Substitutions in a minibinder designed against a CdiI immunity protein

Target, a CdiI immunity protein domain-containing protein from Gammaproteobacteria (possibly a single domain of it): MSRESELRDEFPILAYLLECWYYQGIWTEFKNDEEIWEKAFESAESHGLLAAFNESSTMLGRSETEIHEFIQLFSEANLNADVSYSKEWLYKLYHWLKSRCSGKVL

Starting minibinder, 88 residues: MSDFKDPKLVDELKEALKEASKEMGIKPSPSQIKRQLSKGVNNMSEEDAKKIVELIKETGDEKKKFRAVVMIANGKSAEDIIEYLESN

The site was largely helical. It included a nonpolar and aromatic patch (target P12, I13, Y16, C20 and W21), charged residues (target E4, R8, D9 and E19), and a loop leading into target H47. The binder approached it mainly through helix 4 and the loop after helix 1.

All structures and binding effects were computed, and none of the binders was made or assayed. Each variant was built from and compared with the baseline, the best design up to that point.

I26D+I33N was predicted to bind far more weakly than the starting design. Binder loop residue I26 had rested against target I13, Y16, F41 and G48, while I33 in helix 2 only grazed target C20. The variant could not be placed reliably. A carboxylate in nonpolar surroundings was the likelier cause, although the substitutions were not separated.

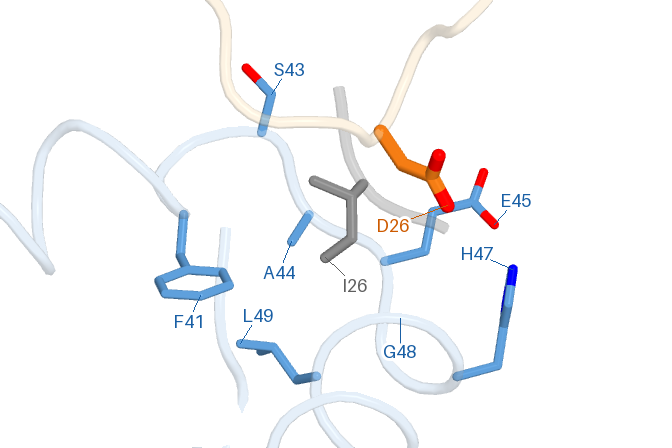
I26D near target F41, H47 and G48, with the old side chain in gray, the new one in orange and target residues in blue. Here and below, any dashes link polar atoms that lie close in one sampled model; the discussion ignores those that don't recur across predictions.

I26F+K63R gave a large predicted loss. No dependable binding mode emerged. A rigid ring may have been too bulky for the space beside target I13 and Y16, but an effect of K63R, in helix 4 at the edge of target P12, could not be excluded.

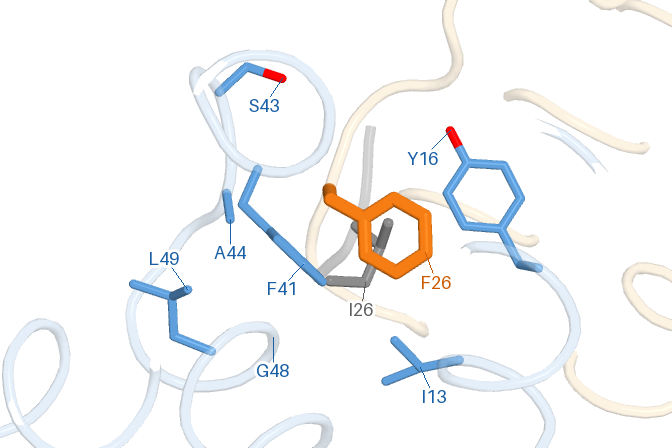
I26F with target I13, Y16 and F41.

V70H was predicted to impair binding. The valine in helix 4 had lightly touched target Y16, E19 and C20, and the histidine variant had no well-defined placement. The position may have lacked room for a larger, more polar ring.

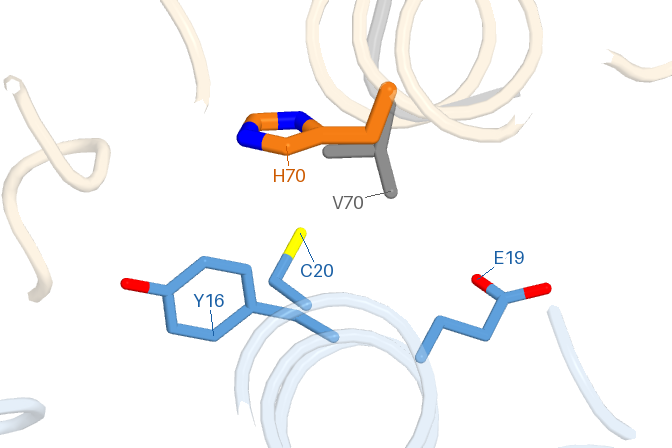
V70H with target Y16, E19 and C20, the variant superimposed on the earlier design's pose.

With K76D, predicted binding was much weaker. Binder K76, in the loop after helix 4, had formed a salt bridge with target E4 while lying near the like charge of target R8. The variant's pose was uncertain, but turning attraction to E4 into repulsion plausibly outweighed any relief near R8.

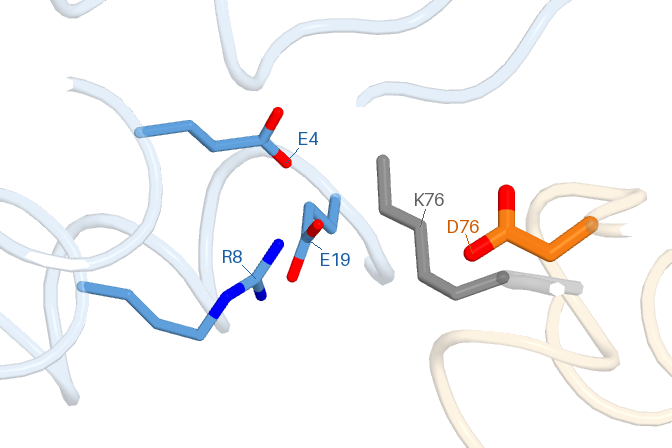
K76D with target E4, R8 and E19.

N74R was predicted to improve binding and became the baseline. The asparagine in helix 4 had lain against target E19. The longer, positively charged arginine kept that contact and reached target E76 to form a salt bridge, a likely source of the gain. Binder V70 also settled against target Y16 and E19.

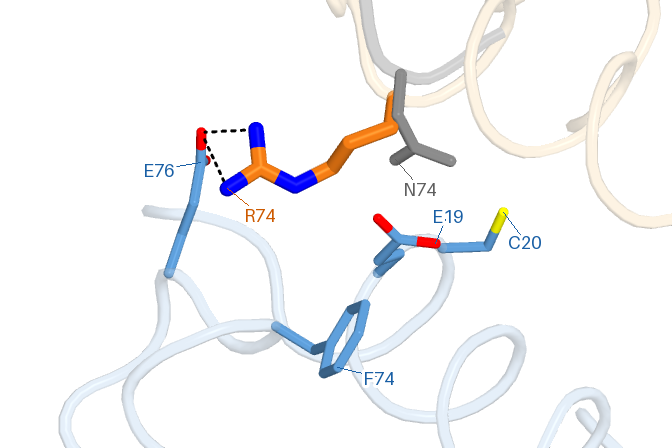
N74R with target E19, F74 and E76.

Q32F was predicted to diminish binding. In helix 2, the glutamine had hydrogen-bonded to the backbone of target C20 and touched target W21. Phenylalanine, unable to make that bond, lay against target C20 and Y23. The binder shifted, gaining contacts with target Y16 but losing backbone hydrogen bonds to target E45 and H47, apparently a poor exchange.

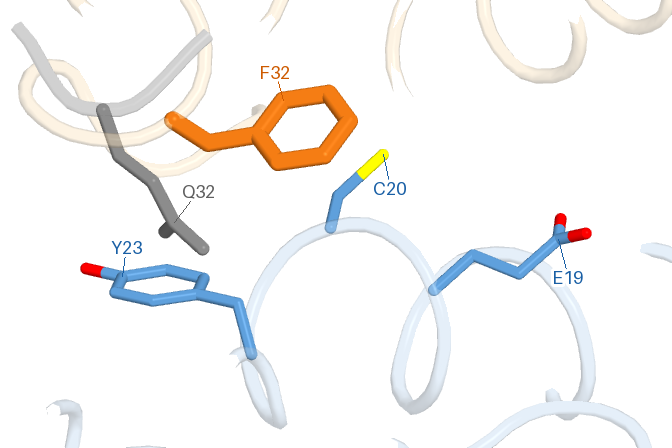
Q32F with target E19, C20 and Y23, the old binder superimposed on the new pose.

S29P+Q32F+R67F produced a predicted gain, and all three substitutions were carried forward. In helix 4, F67 gave up the arginine's salt bridge with target D9, kept target R8 and P12, and added A15 and Y16. Binder loop residue 29 moved from target W21 to C20, F32 met target Y23, and the binder K27 backbone gained a hydrogen bond to target Y16. Since Q32F alone had been unfavorable, the benefit probably depended on aromatic packing by F67, loop stiffening by P29, or both.

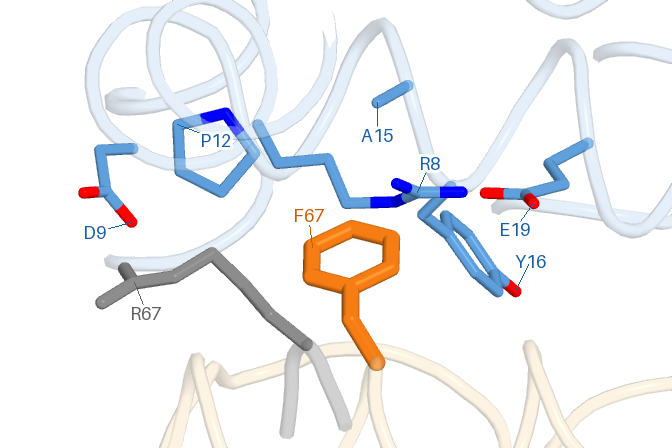
R67F with target R8, D9, P12, A15 and Y16.

M24Q+R74N was predicted to impair binding severely. Binder M24 in helix 1 had contacted target I13, and R74 had bonded to the target E19 backbone and paired with target E76. The variant yielded no reliable complex. Both the added polarity at position 24 and the removal of the salt bridge could have contributed.

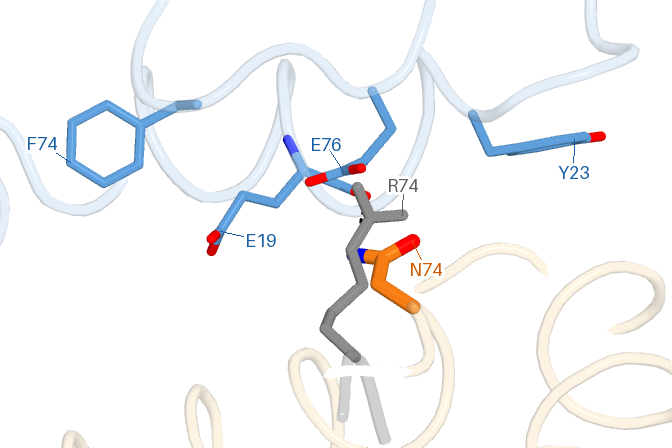
R74N with target E19, F74 and E76.

For M24E+I33K+M71R, the predicted loss was large. The three nonpolar binder residues had touched target I13, C20 and R8, respectively, and the model could not position their charged replacements with confidence. Burying charge is costly, and R71 in helix 4 may also have repelled target R8, but no single cause was isolated.

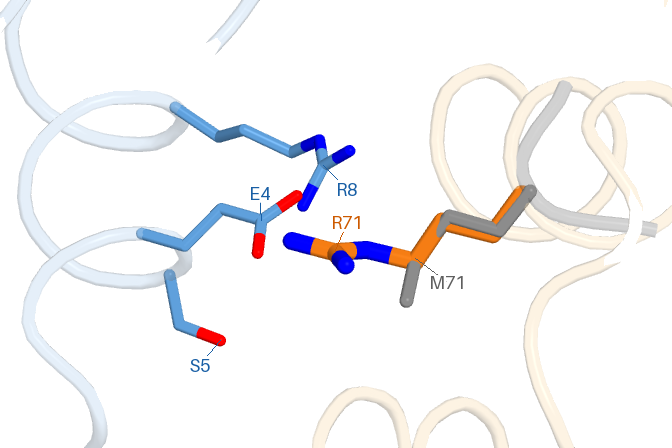
M71R with target E4, S5 and R8, the variant superimposed on the earlier design's pose.

P30E+F66L+F67Y was predicted to bind much more weakly. Binder position 30 in helix 2 lost its hold on target C20 and W21. In helix 4, L66 kept target Y16 but not C20, while Y67 hydrogen-bonded to the target P12 backbone and left A15 and Y16. Backbone bonds to target E45 and H47 also disappeared, so the damage may have been spread across the interface.

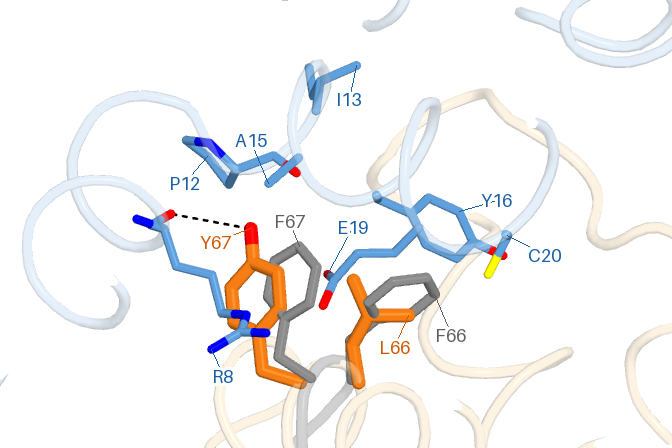
F67Y and F66L with target P12, A15, Y16 and C20.

I26V+K76R was predicted to bind more tightly and was adopted as the baseline. Both substitutions preserved existing contacts, V26 with target I13 and Y16, and R76 with target E4. Elsewhere, binder P28 and P29 gained contacts with target C20 and W21, respectively, and binder K63 formed a salt bridge with target D9, while binder K27 left target W21 and K39. A subtle reseating may have helped, as the substituted residues' own contacts did not explain the gain.

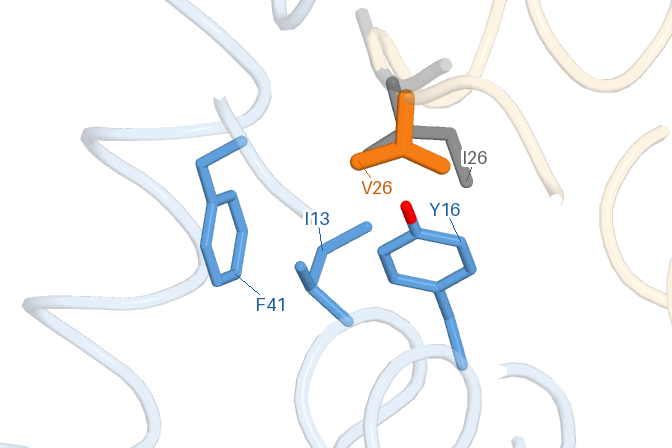
I26V with target I13, Y16 and F41.

Q36R+I81V left predicted binding essentially unchanged and was not retained. Neither binder position had engaged the target consistently. R36 in helix 2 formed a salt bridge with target E76, whereas V81 in helix 5 remained uninvolved. The bridge may have added little because binder R74 already paired with that glutamate.

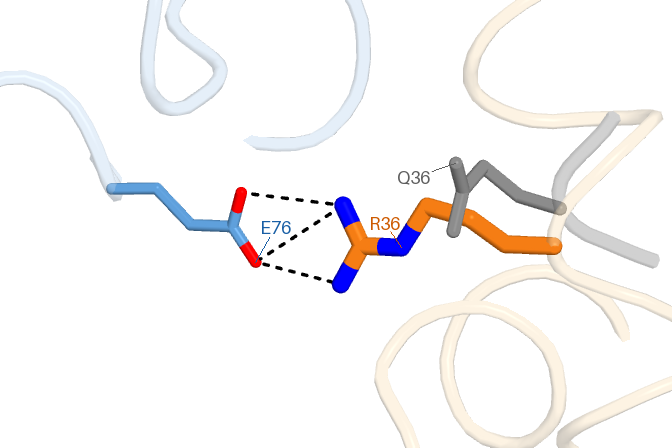
Q36R with target E76.

G25Y+K27Y was predicted to diminish binding sharply. The backbone of binder G25 had hydrogen-bonded to target E45 and H47, but Y25 merely leaned on H47, and binder E23 lost its bond to that histidine. Y27 kept the backbone bond to target Y16 and added contacts with target W21 and S43. Glycine may have allowed a loop shape that tyrosine could not, although neither substitution was examined alone.

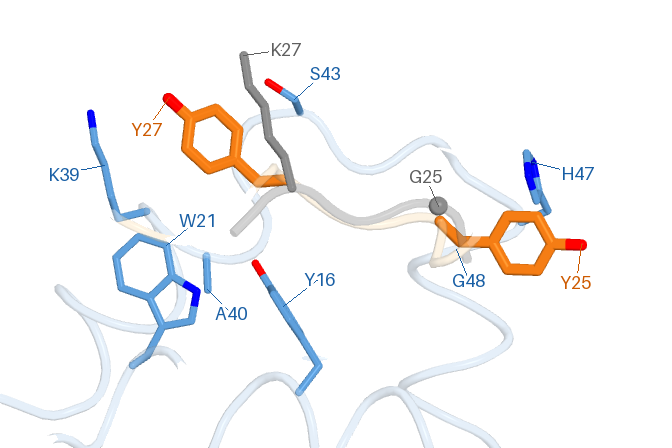
K27Y and G25Y with target Y16, W21, S43 and H47.

With Q36R+M44L+E54K, predicted binding was about the same, and the baseline stood. R36 again paired with target E76, and binder F32 and F67 picked up contacts with target Y23 and E19, respectively, without evident benefit. Binder positions 44, in a loop, and 54, in helix 3, made no lasting target contact before or after.

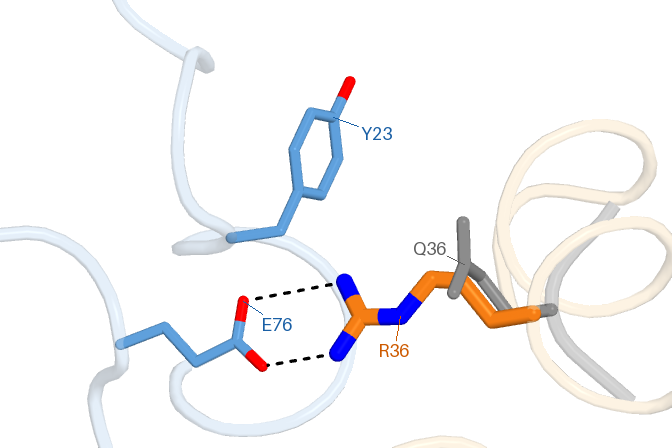
Q36R with target Y23 and E76.

P29L+N88S resulted in a predicted loss. Binder P29 had sat against target C20 and W21, but leucine held neither, and neighboring P28 also lost target C20. The binder's last residue only brushed target M1 in either form, making removal of the proline the more plausible cause.

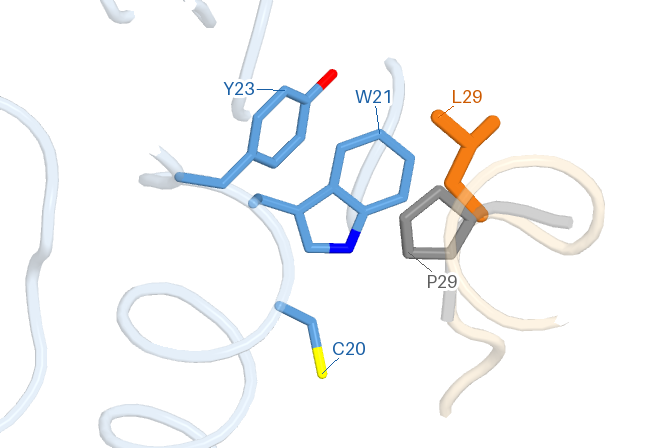
P29L with target C20, W21 and Y23.

K63I+V70I had no appreciable predicted effect and was not carried forward. In helix 4, I63 stayed against target P12 but gave up the lysine's salt bridge and hydrogen bond with target D9. I70 touched target E19 and C20, as valine had. Either the bonds to D9 mattered little or added nonpolar packing offset their loss.

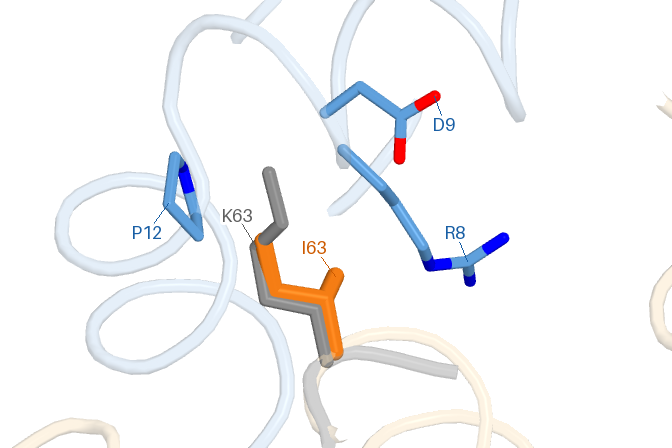
K63I with target R8, D9 and P12.

The best design carried I26V+S29P+Q32F+R67F+N74R+K76R. Its interface was modelled with confidence, and it was predicted to bind far more tightly than the starting design.

Final sequence: MSDFKDPKLVDELKEALKEASKEMGVKPPPSFIKRQLSKGVNNMSEEDAKKIVELIKETGDEKKKFFAVVMIARGRSAEDIIEYLESN

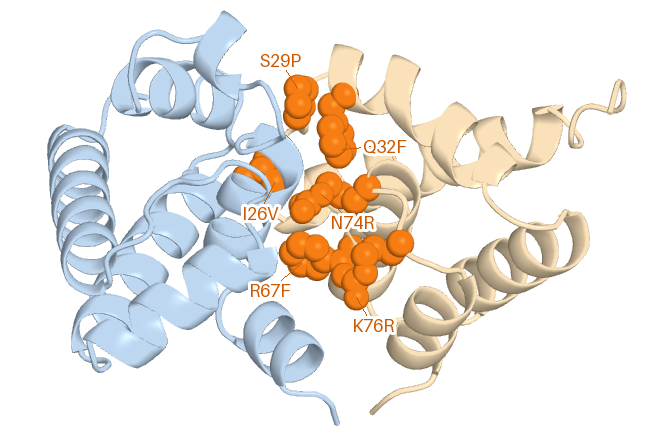
The final complex, with the target in pale blue, the binder in pale orange and side chains that differ from the start as orange spheres.

Overall, the predictions favored a compact, largely nonpolar binder segment at positions 24 to 29. M24 and a small branched residue at 26 covered target P12, I13 and Y16, G25 offered its backbone to target E45 and H47, and prolines at 28 and 29 met target C20 and W21. In binder helix 4, they favored phenylalanines at 66 and 67 around target Y16, valine or isoleucine at 70, and retention of M71 against target R8. Positive side chains at binder positions 74 and 76, both arginine in the best design, complemented target E76 and E4.

The predictions disfavored binder H70, D76, and F32 introduced alone. They also disfavored combinations that put polar or charged residues at the nonpolar contacts, placed aromatic rings at binder positions 25 to 27, or replaced P29 or the helix 4 phenylalanines. Added contacts were not enough in themselves, since a further salt bridge to target E76 brought no predicted gain, and variants that gained packing while losing the backbone bonds to target E45 and H47 were predicted to bind more weakly.